Researcher: The target is a restriction endonuclease from the Bacteroidota/Chlorobiota group, possibly just one domain of it, and the binder is a nanobody.

Target sequence: MRLFEKPIIVEIPTKKIYLAKEFANAVVKTVNYNDCDQYKRTKIENDHFISKLGEEAVYLVFSKYTTDIIKPDYTIYVGDYKSWSPDLTINKIPLAVKTQKTSASKKYGLSWTFQFSIARKDPLLLQPEQWVCFVECDDLNNFLSKVFPPVQIKQLQFREPVLQYLKGKKKVIYYSDLKNCVEGIQ

Starting nanobody: QVQLVETGGGLVQAGGSLRLSCAASGNTSGINAMGWYRQAPGKQRELVAAIAYRGGTYYADSVQGRFTISRDNAKNAVYLQMNSLTPEDTAVYFCNAGSLIIVGGVVPGGYWGQGTQVTVSS

Modelled complex:
């Protein structure tokens, strides 16, 4: 899975930005939200948009190293279930993708969250051999995306979130704990 | 086949400015990202600045706010305006062109110039 040892920056093709926007809009329309304000709907839509851009960035990077790669999945899944398909498949190996936008990293530090509540836990937390690829997507710079080298879950230091309202709901990977694994530093 | 030609290096006093230019020629249809790397004696080559076809830019922290990258897509040329130069900026500066940008490395299929010396005296 480690086909590159240092971060790679990629420009997302304009047609993929459009597709990701259409996907995010479609997802928001199919989710059963209570009468929430427009702000909450816009935030959920933007989160899906940024997540899909991260998948496209990782796909574009890995496509330089291998032709045995499955495209990002634009399927809309119904109900409480997440997609049963991996975010990407590279050389027949599943790869999860976690993306943070730069506007968030400037406020809270570069970090990535995993669902961790009593009702809902990210299945990756129980899969130490699974691969994950972290992305910073610069929503302030034409979505220029920094793709970090992939790592296995067992290599991660999961921490409690600094933001109090996320405690008991999320686990966090901070870039400061990840740096040596993903910057080509020994 | 792509050839990269760098110009604009030289000797400058600390606090001064230089402008580097790089033009690509040949079959440029696969070029999306262009940028500048530098290598000081005894150090690894490092990314300084890069610019994508649609104008997205990246800067190393050490040059943010002092250096400005720009490109002319019609000429397949990239420019680096270097202001407030310090002796730590002394290096050989290399132009790179390819489809992706690597921090501190090379993506397969990329092209390199021969480099231009920048020397900043104290």

Where is the site?

Modeller: It centres on the target's N-terminal strand, Ile8 to Val10, and the adjoining Pro7 and Glu11. Nearby are a helix bearing Val61, Lys64 and Tyr65, and a loop and strand running from Asn141 to Lys146. Numbering is sequential along each chain, with no antibody scheme. Every structure and effect on binding here comes from computation, not experiment.

Researcher: What happens when the nanobody takes T57Q in CDR2 and V103Y in CDR3?

Modeller: Predicted binding is much weaker. Originally, Thr57 makes a backbone hydrogen bond to the target's Asn141, and Val103 rests against its Pro7 and Ile9. The mutant has no reliable placement, so its contacts are unknown and neither edit can be singled out.

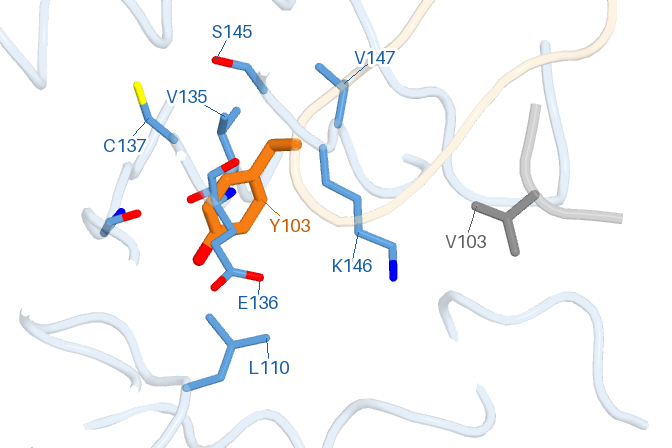
V103Y overlaid on the earlier pose near target Gln100, Val135 and Lys146, with the old side chain gray, the new one orange and target residues blue. In every panel, a dashed line is a polar contact in that particular model; the text goes by what most predictions agree on, which may be fewer bonds.

Researcher: What about Y53L in CDR2 with L100I in CDR3?

Modeller: This mutant is predicted to bind far more weakly. Tyr53 only grazes the target's Glu11, whereas Leu100 nestles among its Ile8, Val10, Val61 and Lys64. Isoleucine branches nearer the backbone and might fit there poorly, but with two edits and no trustworthy pose, that is a guess.

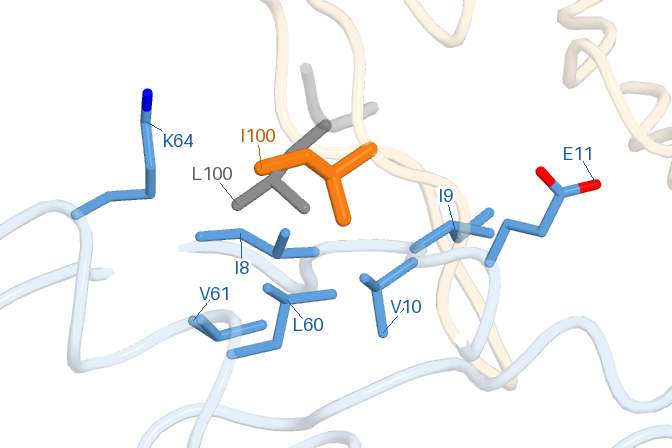
L100I overlaid on the earlier pose, with target Ile8, Val10, Val61 and Lys64.

Researcher: And L100M together with V103L?

Modeller: Predicted binding drops sharply. Both edits keep hydrophobic side chains at hydrophobic spots: position 100 between the target's strand and helix, and position 103 over its Pro7 and Ile9. Yet the mutant finds no convincing pose, leaving no new contacts to explain the loss.

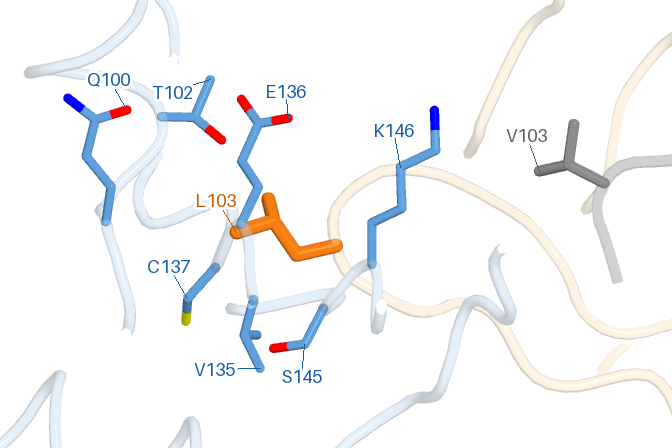
V103L overlaid on the earlier pose, with target Gln100, Val135 and Lys146.

Researcher: How does L100M do alone?

Modeller: Predicted binding is stronger, and this becomes the working design. Methionine meets the same target residues as leucine: Ile8, Val10, Val61 and Lys64. Its flexible, unbranched chain may settle more easily, though the contacts don't show why. The previous loss therefore seems to involve V103L, at least in that combination.

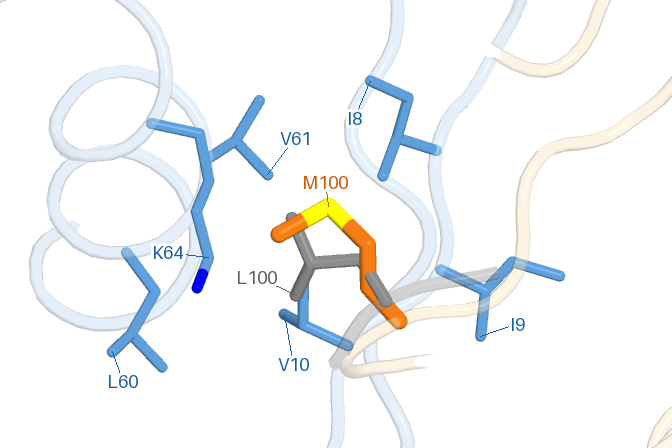
L100M with target Ile8, Val10, Val61 and Lys64.

Researcher: Suppose the working design takes N32Q in CDR1 and S99G in CDR3.

Modeller: The prediction is for much weaker binding. Asn32 has a hydrogen bond to the target's Glu11, and Ser99 has one to its Lys64. Glutamine lengthens the first side chain, while glycine removes the second and may loosen the loop. With no dependable pose, the cause stays open.

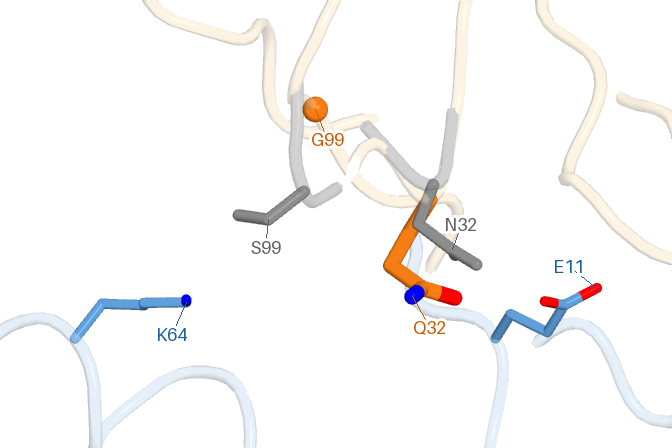
N32Q and S99G overlaid on the earlier pose, with target Glu11 and Lys64.

Researcher: What do A52G in CDR2 and I102S in CDR3 do?

Modeller: They strengthen predicted binding, and both join the working design. Ala52 lies against the target's Glu11, while Gly52 merely brushes Glu11 and Leu144. Ile102 has no consistent contact, and Ser102 skims target residues Lys6 to Ile8.

The gains are mainly elsewhere. The binder's Tyr53 and Pro108 form backbone hydrogen bonds to Glu11 and Lys64 respectively, and Met100 reaches the target's Leu60, although Ile101 stops packing against Ile9. Smaller side chains may let the loops reseat, but neither edit can be credited separately.

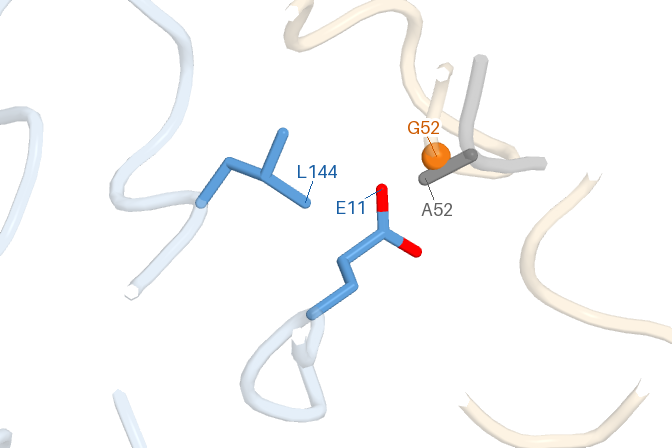
A52G with target Glu11 and Leu144.

Researcher: How about R54G in CDR2 with V103L?

Modeller: Binding is predicted to be far weaker. Arg54 lies along the target's Glu11, forms a salt bridge with it, and hydrogen-bonds to Thr14 and the Ile12 backbone. Glycine keeps only the backbone bonds to Glu11 and Asn142. The hydrogen bonds from the binder's Asn32 and Ser99 also disappear. Leu103 preserves valine's contacts with Pro7 and Ile9, so losing arginine's charge and reach is the likelier cause, though it isn't isolated.

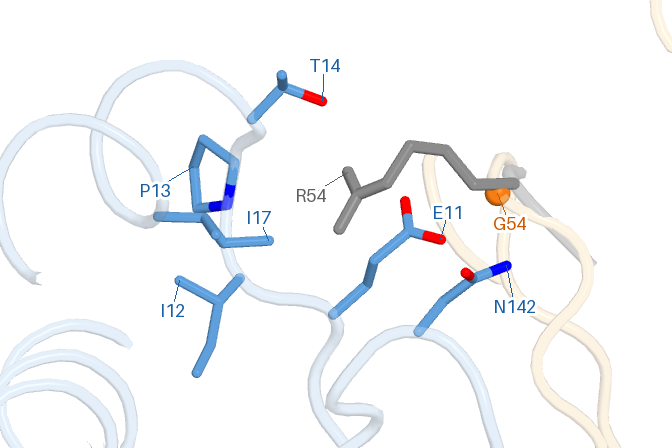
R54G with target Glu11, Ile12, Thr14 and Asn142.

Researcher: What comes of A33L in CDR1 and V103F?

Modeller: Stronger predicted binding, so the working design takes both. Ala33 has no lasting contact, but Leu33 reaches the target's Ile9 and Val10. Phe103 keeps the backbone bond to Pro7 and the packing against Pro7 and Ile9, and adds the target's Lys146.

Meanwhile the binder's Met100 trades Leu60 for Tyr65, Pro108 settles against Lys64, and Asn32 and Ser99 lose their hydrogen bonds. Better hydrophobic coverage of the strand plausibly outweighs those losses, with each edit's share unknown.

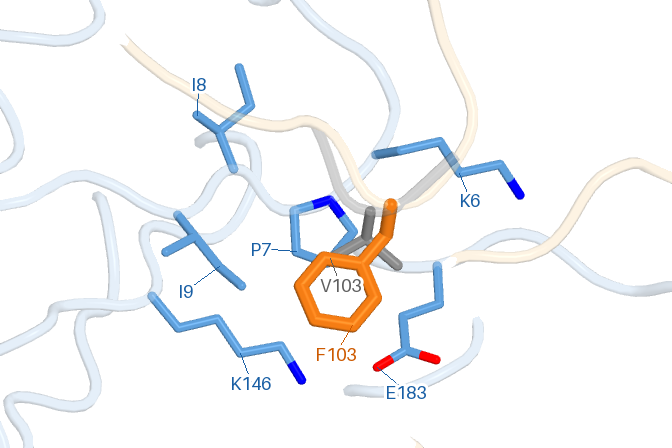
V103F with target Pro7, Ile9 and Lys146.

Researcher: And G104R, next door in CDR3?

Modeller: Predicted binding weakens greatly. Gly104 just grazes the target's Lys6, whereas arginine presses against it and brings two positive charges together. Repulsion is a reasonable inference, and the loop may also miss glycine's flexibility.

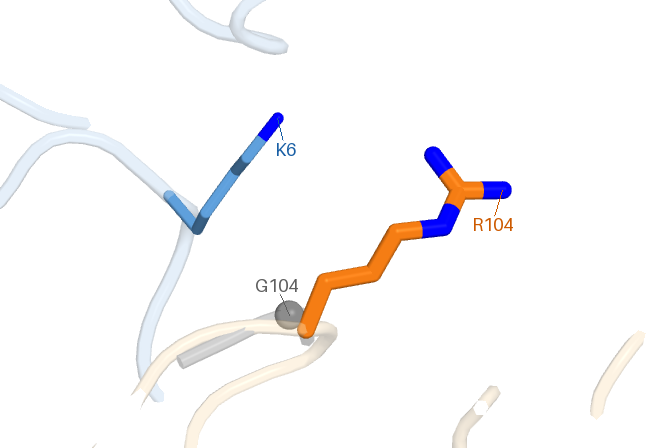
G104R beside target Lys6.

Researcher: What does G56F do in CDR2?

Modeller: It makes predicted binding much weaker. Gly56 sits lightly against the target's Asn141, Asn142 and Leu144. The mutant cannot be placed reliably, but a bulky ring may well lack room there.

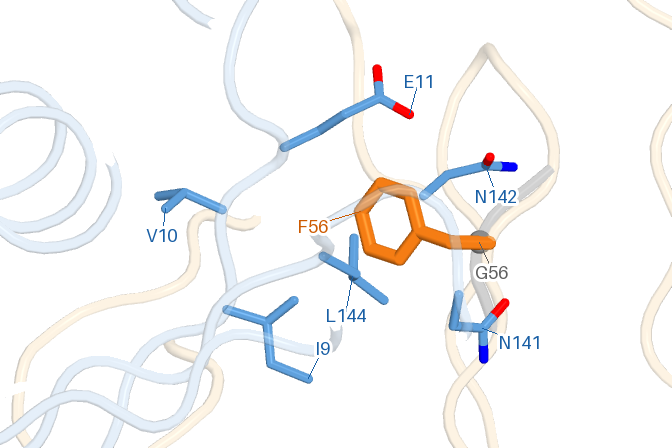
G56F overlaid on the earlier pose, with target Asn141, Asn142 and Leu144.

Researcher: And G56P at the same position?

Modeller: Here too, predicted binding falls steeply, with no credible pose. Proline is smaller than phenylalanine but restricts the backbone. Together, the two mutants suggest that this turn needs glycine's small size or its backbone freedom to lie beside the target's Asn141 loop.

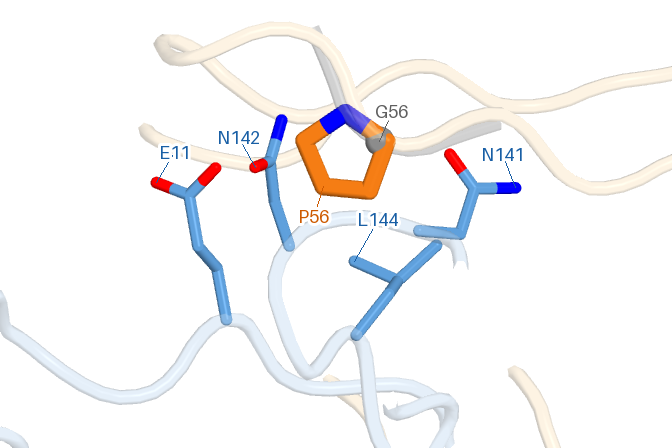
G56P overlaid on the earlier pose, with target Asn141, Asn142 and Leu144.

Researcher: What about S99W and I101M, both in CDR3?

Modeller: Predicted binding is about the same, and neither edit is kept. Ser99 now only brushes the target's Val10 and Lys64, while tryptophan leans on Lys64 without evident benefit. Met101 retains isoleucine's backbone-to-backbone hydrogen bond with the target's Ile9, a bond that needs no particular side chain.

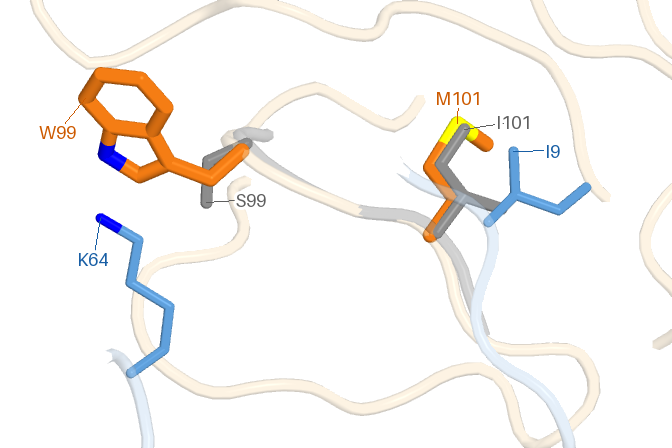
S99W and I101M with target Ile9 and Lys64.

Researcher: How does N32Q fare by itself?

Modeller: It leaves predicted binding essentially unchanged, so Asn32 stays. Either amide makes only glancing contact with the target's Glu11, and the binder's Leu33 loses its packing against Ile9. This casts suspicion on S99G in the earlier pair, although Asn32 still had its hydrogen bond in that background.

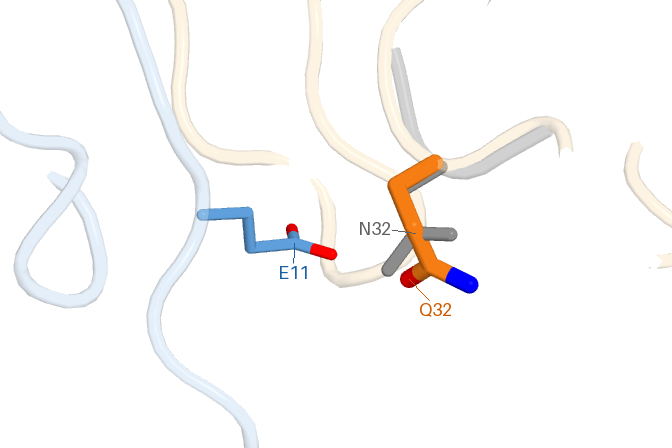
N32Q beside target Glu11.

Researcher: What if the working design takes F103L?

Modeller: There is little change in predicted binding, and Phe103 remains. Leucine keeps the backbone bond to the target's Pro7 and the packing against Pro7, Ile9 and Lys146, while the binder's Met100 slips off Val10. An aromatic ring therefore seems unnecessary here. Leucine is tolerated in this background, so the earlier losses involving it probably depend on the surrounding residues.

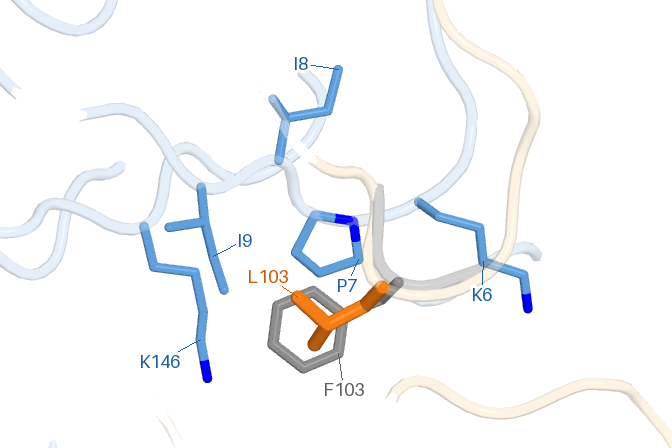
F103L with target Pro7, Ile9 and Lys146.

Researcher: And M100A?

Modeller: Predicted binding holds roughly level, and the working design keeps Met100. Methionine fits against the target's Ile8, Val10, Val61, Lys64 and Tyr65, while alanine only skims Ile8 to Val10. The binder's Ser99 regains its hydrogen bond to Lys64, and Val107 packs against that lysine, which may compensate. Filling this space is apparently not essential at this stage, so methionine's earlier advantage is hard to ascribe simply to packing.

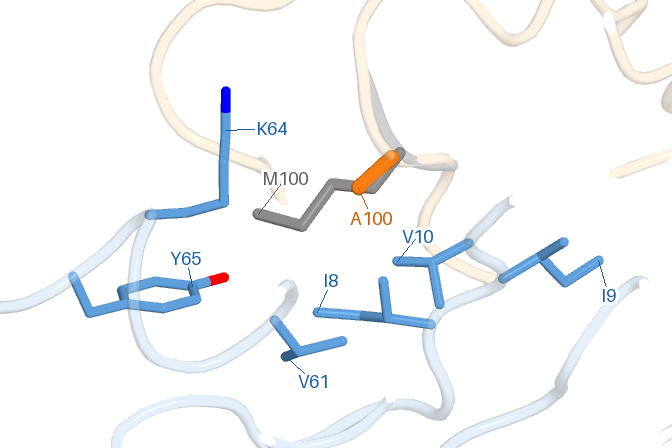
M100A with target Ile8, Val10, Val61, Lys64 and Tyr65.

Researcher: Which design comes out best overall?

Modeller: The working design carrying A33L, A52G, L100M, I102S and V103F. Its predicted binding is far stronger than the starting nanobody's, and its interface is modelled with confidence.

Final sequence: QVQLVETGGGLVQAGGSLRLSCAASGNTSGINLMGWYRQAPGKQRELVAAIGYRGGTYYADSVQGRFTISRDNAKNAVYLQMNSLTPEDTAVYFCNAGSMISFGGVVPGGYWGQGTQVTVSS

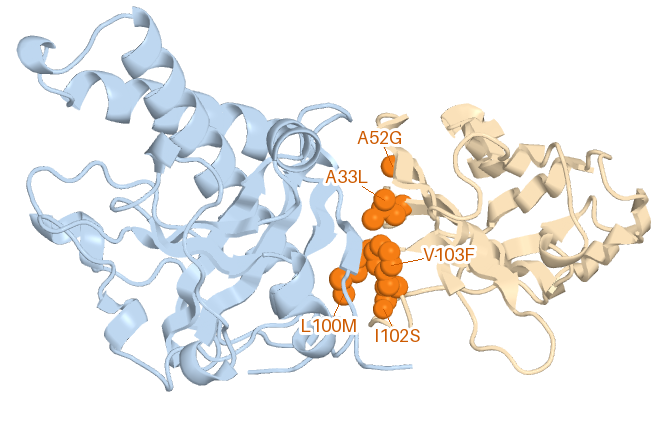
The whole final complex, with the target pale blue, the binder pale orange and side chains that differ from the start as orange spheres.

Researcher: What does this target want from a binder?

Modeller: The predictions favor a binder that follows the target's N-terminal strand with backbone hydrogen bonds and covers it with hydrophobic side chains. Binder positions 101 and 103 bond to the backbones of Ile9 and Pro7, while Tyr53, Arg54 and Thr57 use their backbones to hold Glu11, Asn142 and Asn141. Leu33, Tyr58, Val107 and either phenylalanine or leucine at 103 provide the cover. Met100 and Pro108 extend it to the target's helix, though alanine also serves at 100.

At position 54, the predictions point to a long, positive side chain paired with the target's Glu11. They also favor small residues at 52 and 102, judged only as a pair, and glycine at 56 and 104. The things to avoid are bulk or rigidity at 56, positive charge beside the target's Lys6, and probably the removal of Arg54.